Side chains at the interface of a nanobody and a DUF333 protein

The target was a DUF333 domain-containing protein from Terasakiella sp., possibly just one domain of it: MSSLAMVTLPNPASAHCNVLGGQSMTETLPNGAEFGVCHFDDNRQCGEWALLRGDCPVGGVRVTGYTTPEQRYCALTGGQLGGKDNLEICTMRNGEVCVLADLFKGICPSFTKGRM

The starting binder was a nanobody: QVQLVESGGGSVQAGGSLRLSCAASGSTLSDYLMGWFRQAPGKEREGVAALYWRNGFTYYANSVKGRFTVSLDNAKNTVYLQMNSLKPEDTALYYCAAVGPNEFSYFSADNMDYWGQGTQVTVSA

Modelled complex:
């Protein structure tokens, strides 16, 4: 049995999610890094940091249409899926472009914090 | 490269007030989540308050909610922590910290990009 109602690290991104009516949950990427995801109704989600930055619409993006975890992750960061030179890419809101697989593995952008 | 310098610490009687300042230099912090941590003797460093400059979001630990207020002065690139109704249990070394935008950070001591040196706050009964 778990009692998680009062647990939580004092995390501003998670607190922001809760203020907006979402449910904060943690996910683990392939490299072992943890990231927070804000869950709303109707399978709408956004990464907590992307939500705090304003890179997602309020109420999240609907994730049921993405066919791979990599595509979903790009959307959760507020990025735009695309293609270039036969590779899937994610264009982030700051203009930075990552190969989708590299983004999901934590290799891109090169200065990403929170890696193991 | 950012440097954070705290000031405003000191000794005060219970029920008193202090205002801490955290002056930032070396870069603008408009994209940073700024926060205050504290460490009491024999305890782990804990988050106290946080502010995200871009949208004005603020967050407070339950133990300080209603008594502490975090704010930002853009012209001076300085974050303040106004501490009112101070209690002996607020005695600690207070640190300013900052983390830039990313997808993997939680607001914890382990993932801050920059730290100040700390300023002591002592509250007498």
């Amino acid at each position: 049995m778990s009692s998680l109602a009062m647990v939580t690290l004092p995390n501003p991104a998670s607190a922001h999610c809760n203020v907006l009516g979402g449910q904060s949950m943690t996910e683990t990427l392939p490299n072992g890094a943890e990231f927070g995801v804000c869950h709303f109704d109707d399978n709408r989600q956004c990464g907590e940091w992307a939500l705090l930055r304003g890179d997602c619409p309020v109420g999240g993006v609907r994730v049921t249409g993405y066919t791979t975890p990599e595509q979903r992750y790009c959307a959760l960061t507020g990025g735009q899926l695309g293609g270039k030179d036969n590779l899937e890419i994610c264009t982030m809101r700051n203009g930075e472009v990552c190969v989708l697989a590299d983004l999901f593995k934590g290799i891109c952008p090169s200065f990403t914090k929170g890696r193991m | 490269q950012v440097q954070l310098v705290e000031s405003g610490g000191g000794s005060v009687q219970a029920g008193g007030s202090l205002r801490l300042s955290c002056a930032a230099s070396g870069s603008t912090l408009s994209d940073y989540l700024m926060g205050w941590f504290r460490q009491a003797p024999g305890k782990e460093r804990e988050g106290v308050a946080a502010l995200y400059w871009r949208n004005g979001f603020t967050y407070y630990a339950n133990s300080v909610k209603g008594r502490f207020t975090v704010s930002l002065d853009n012209a001076k690139n300085t974050v303040y922590l106004q501490m009112n109704s101070l209690k002996p249990e607020d005695t600690a070394l207070y640190y300013c910290a900052a983390v830039g935008p990313n997808e993997f950070s939680y607001f914890s001591a382990d993932n801050m990009d920059y730290w100040g040196q700390g300023t002591q706050v002592t509250v007498s009964a």

On the target, the site included a loop from T8 to N11, helical residues such as P12, A15, W49, L52 and R53, and the strand residues L29, A33, E34 and F35. Both chains are numbered sequentially, without an antibody numbering scheme. Nothing here was measured, and every structure and outcome is a prediction. Each mutant was made from the best design so far, initially the starting nanobody, which could not be placed reliably on the target.

Predicted affinity after L33F+Y106F, in the binder loops CDR1 and CDR3, stood below that of the starting design. One replacement enlarged a side chain and the other removed a hydroxyl. Neither design had a reliable pose, so contacts could not explain the loss.

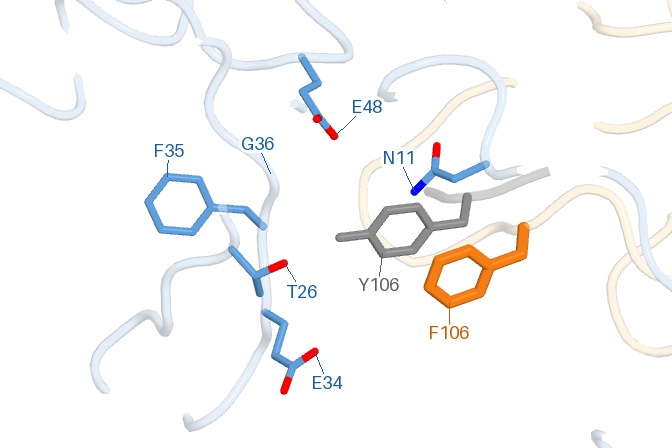
Y106F near target N11, E34 and F35, with the old side chain gray, the new one orange and target residues blue. The close-ups each come from a single predicted structure, whose polar contacts are dashed; only those that persist from model to model count as bonds in the text.

With Y59N in CDR2, modelled association was favored over the starting design. A defined pose emerged, in which N59 lay against target L9, P12 and A15 and hydrogen-bonded to the backbone of P10. A compact amide probably suited a spot with exposed backbone and little room for a ring. This became the best design so far.

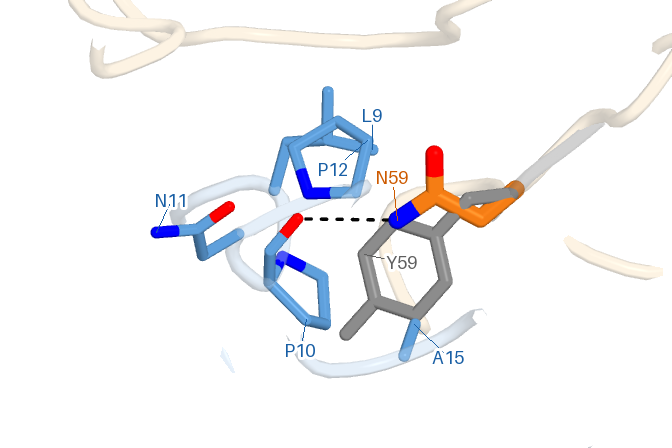
Y59N beside target L9, P10, P12 and A15.

For F104H in CDR3, the predicted verdict was essentially no change. Histidine kept phenylalanine's packing against target L29 and A33 and added hydrogen bonds to Y73 and the backbone of E34. Their benefit may have been offset by the cost of taking a polar ring out of water. F104 stayed.

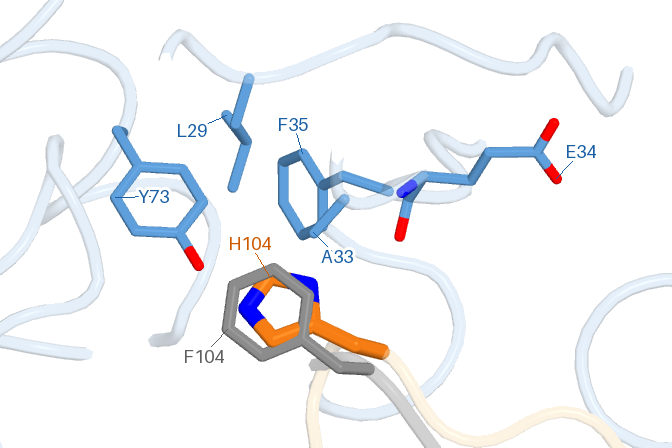
F104H among target L29, A33, E34 and Y73.

Between the best design so far and the E103P mutant, the former was predicted to bind far better. Binder E103 had formed a salt bridge with target R53 and packed against F35 and T77. With proline, no dependable pose remained. Losing the charge pair was a likely cause, though proline could also have distorted CDR3.

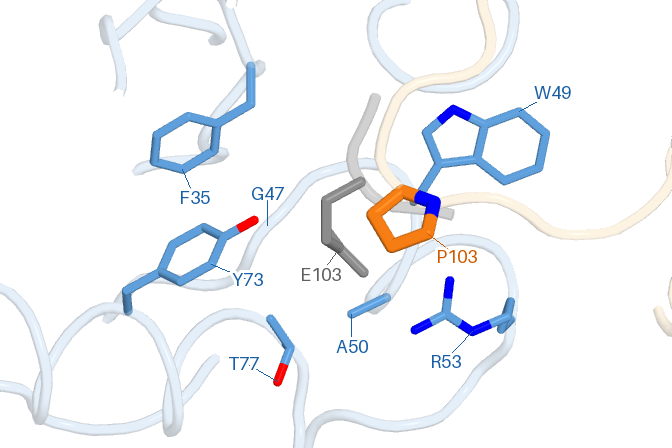
E103P near target F35, R53 and T77.

Computed affinity after N59F+E103T fell far below that of the best design so far, and the pose became uncertain. Phenylalanine could not supply the side-chain hydrogen bond to target P10, nor threonine the salt bridge to R53. Either loss could have been responsible.

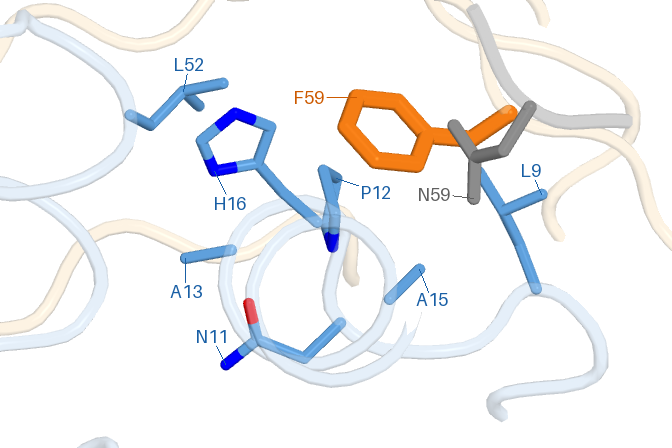
N59F near target L9, P12 and A15.

For the binder carrying N55S+S105D, predicted association was strongly disfavored, with no reliable placement. N55 in CDR2 had hydrogen-bonded to the backbone of target L52, while S105 in CDR3 had packed against target W49 and bonded to it through its own backbone. Serine may have been too short at 55, or aspartate's charge unwelcome near target W49 and E34.

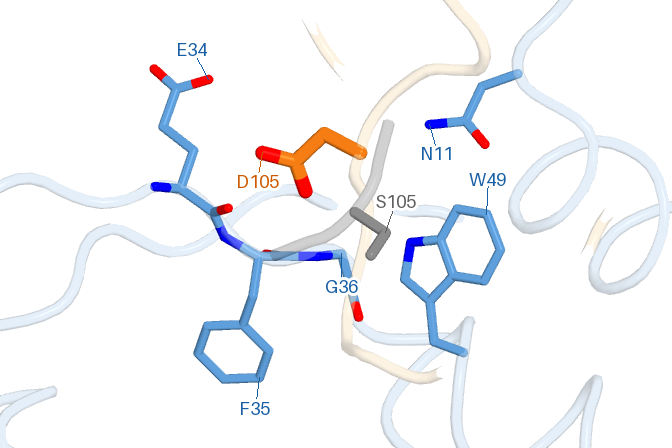
S105D, laid onto the earlier design's pose, near target E34 and W49.

When L33F was introduced alone, the computed verdict was severe impairment. Binder L33 had packed against target P12 and W49, whereas the mutant had no settled pose. Both side chains are hydrophobic, so the size and rigidity of the ring were the likelier problem.

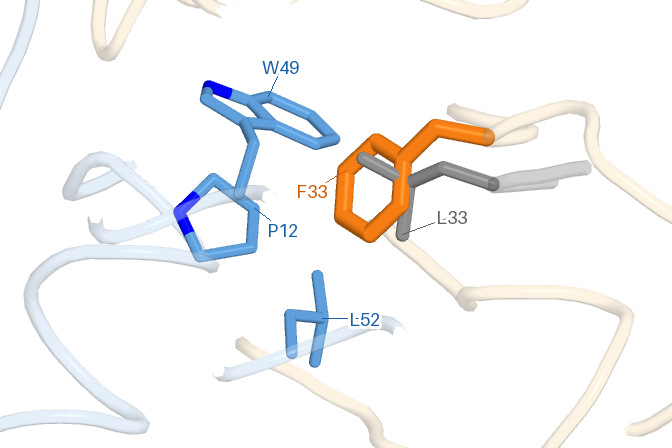
L33F beside target P12 and W49.

Of the best design so far and the Y52P+F104I mutant, the modelled binding of the mutant was much weaker, and its position uncertain. Binder Y52 in CDR2 had rested on target L52 and R53, and binder F104 on target L29 and A33. Both replacements removed a flat aromatic surface, and their effects could not be separated.

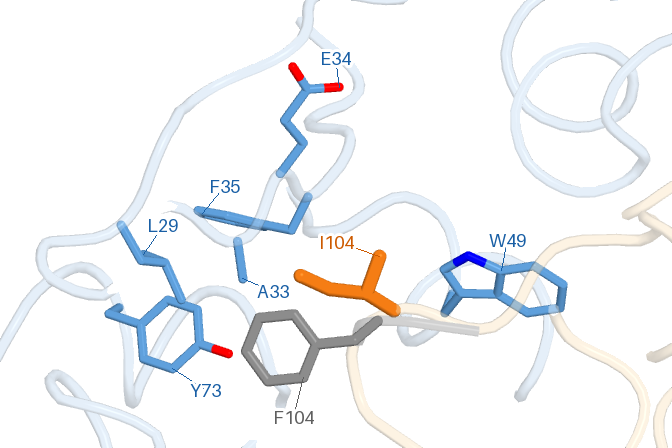
F104I, laid onto the earlier design's pose, near target L29, A33 and F35.

Expected affinity after S30G+N59Y stood far below that of the best design so far. Binder S30 in CDR1 had made no lasting contact, while N59 had bonded to target P10. The returning tyrosine again came with an unresolved pose, making it the likelier cause, although glycine could have loosened CDR1.

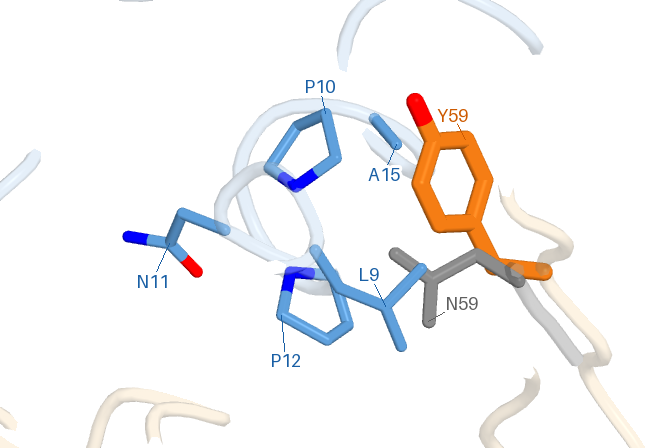
N59Y beside target L9, P10 and P12.

With N59P+Y114D, modelled association was disfavored and the pose was unreliable. Proline had no donor to replace the hydrogen bond from N59 to target P10. Binder Y114 in CDR3 had not touched the target consistently, but an indirect effect remained possible.

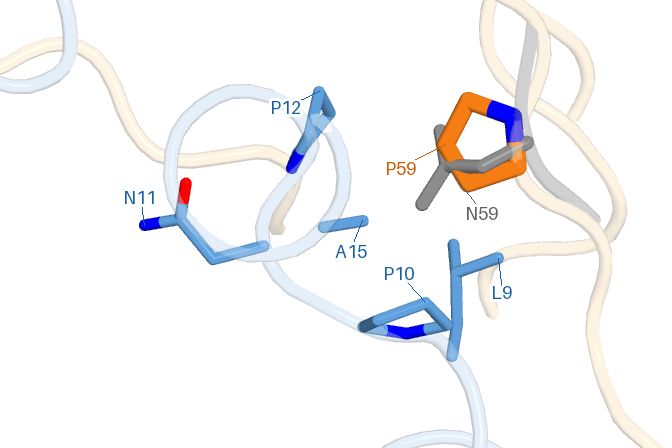
N59P against the target stretch from L9 to A15.

For A50E in CDR2, the predicted verdict was a large loss of binding. The methyl group of binder A50 had packed against target P12, and the mutant could not be placed with confidence. A long, charged side chain probably fitted poorly against that nonpolar ring.

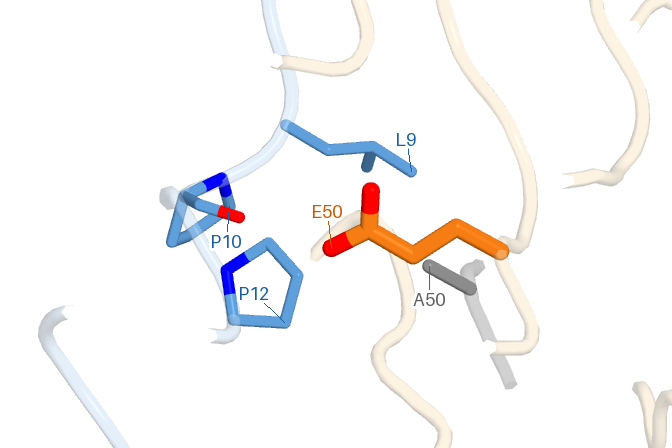
A50E near target L9, P10 and P12.

Between the D113W mutant and the best design so far, the better predicted binder was the existing design. Binder D113 in CDR3 had no stable contact, whereas tryptophan packed against target F111. That added contact did not explain the decline.

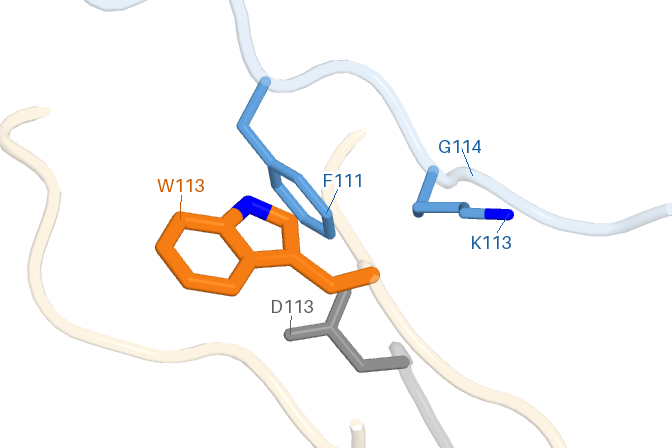
D113W near target F111, K113 and G114.

Computed affinity after F57L+N59V dropped far below that of the best design so far, leaving no trustworthy pose. Binder F57 in CDR2 had spanned target P12, A15, H16, V19 and L52. Leucine may have covered that patch less well, while valine could not hydrogen-bond to target P10 through its side chain. Neither effect was isolated.

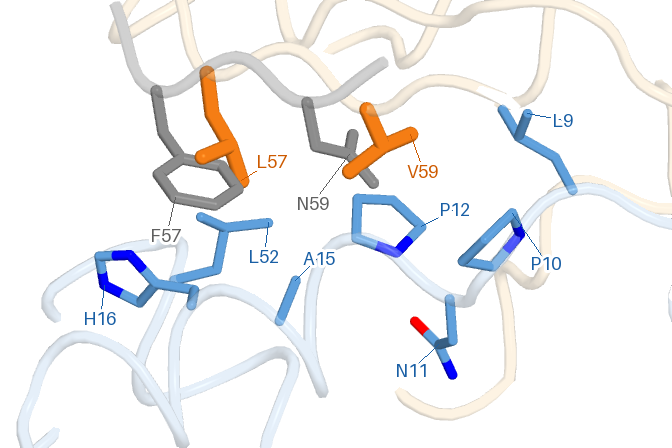
F57L+N59V near target P10, P12, A15, H16 and L52.

For the binder carrying V99L in CDR3, predicted association was favored over the best design so far. Valine had made no persistent contact, whereas the longer leucine grazed target W49. A little more nonpolar contact with the indole ring may have helped. V99L was carried forward alongside Y59N.

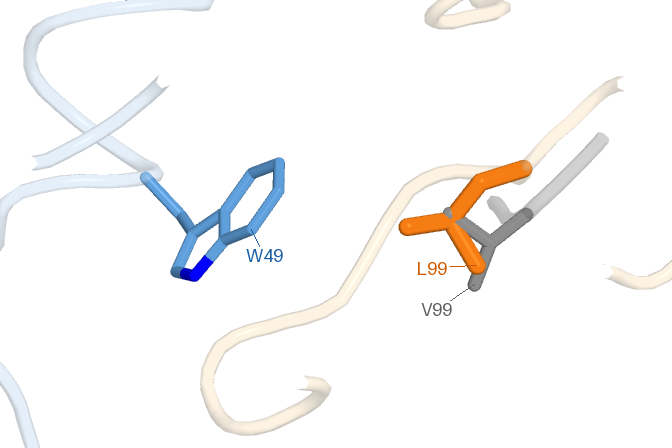
V99L beside target W49.

When Y106S+N111D was introduced in CDR3, the modelled verdict was improvement. Binder Y106 had hydrogen-bonded to target E34, and serine only brushed target N11. Binder N111 had lacked a steady partner, while aspartate lightly touched target K113. Binder S105 also gained packing against target W49. A smaller residue may have let the loop settle, or the new charge may have been drawn to the lysine. Both replacements were kept, with neither credited alone.

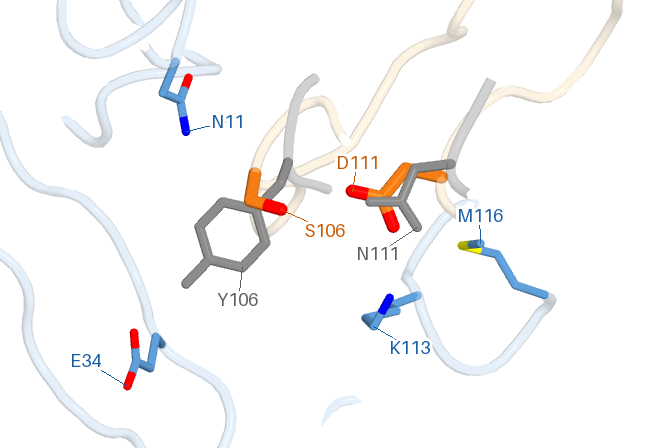
Y106S+N111D near target N11, E34 and K113.

Of the best design so far and the N102Q mutant, neither was clearly the better predicted binder. Glutamine preserved this CDR3 residue's packing against target W49 and its backbone hydrogen bond to R53, and also reached target R115. Either amide apparently served, and N102 stayed.

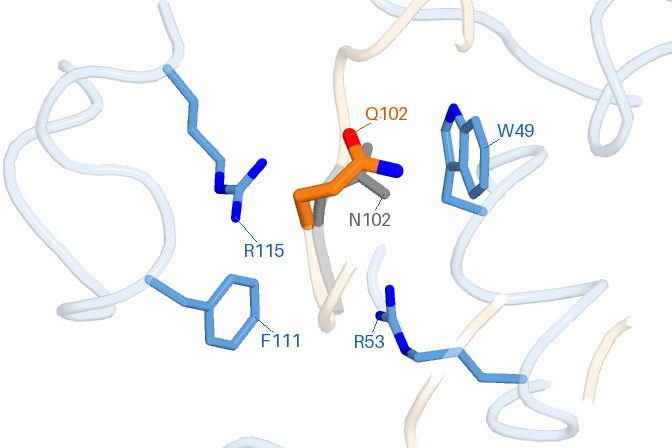
N102Q near target W49, R53 and R115.

Predicted affinity after N102R stood below that of the best design so far. Arginine made only slight contact with target W49 and R53, and the backbone hydrogen bond was gone. Binder F107 gained packing on target N11, but binder F104 and S105 lost theirs on target F35 and W49, respectively. A long cation beside target R53 may have displaced the loop, and it was not kept.

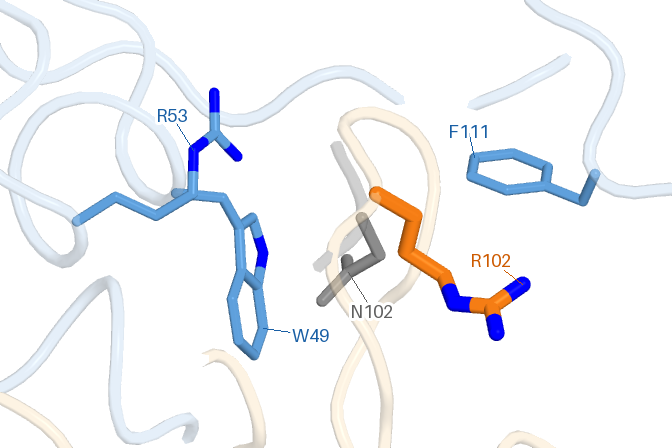
N102R near target W49, R53 and F111.

The overall best design carried Y59N+V99L+Y106S+N111D, had a confidently modelled interface and was predicted to bind far better than the start: QVQLVESGGGSVQAGGSLRLSCAASGSTLSDYLMGWFRQAPGKEREGVAALYWRNGFTNYANSVKGRFTVSLDNAKNTVYLQMNSLKPEDTALYYCAALGPNEFSSFSADDMDYWGQGTQVTVSA

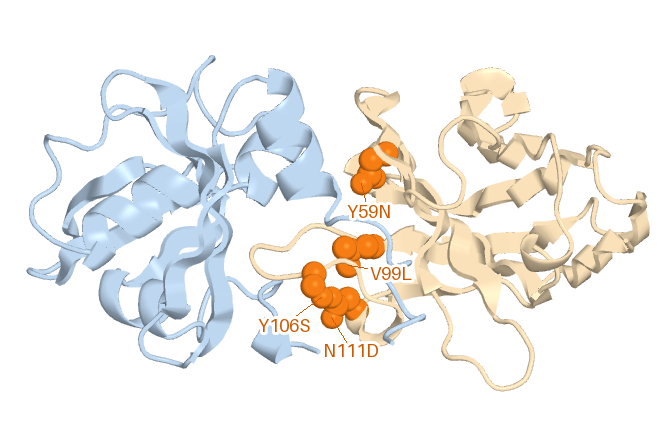
The final complex, with the target pale blue, the binder pale orange and the side chains changed from the start as orange spheres.

Around target P12, the predictions favored a close fit from binder L33, A50, F57 and F107, with asparagine at 59 bonding to the target backbone at P10. Around target W49, they favored leucine at binder position 99, a neutral amide at 102 and the retained S105. Target R53 was met by an acid at binder position 103, while binder Y52, R54 and N55 engaged target L52 and R53 through packing and hydrogen bonds to the backbone. Over target L29 and A33, either phenylalanine or histidine served at binder position 104. Serine at 106 and aspartate at 111 were favored as a pair.

The predictions disfavored phenylalanine at binder position 33, glutamate at 50, arginine at 102, proline at 103 and tryptophan at 113, along with every mutant that gave up N59. Added contacts alone were a poor guide, and the favored designs combined snug nonpolar packing with a few well-placed polar partners.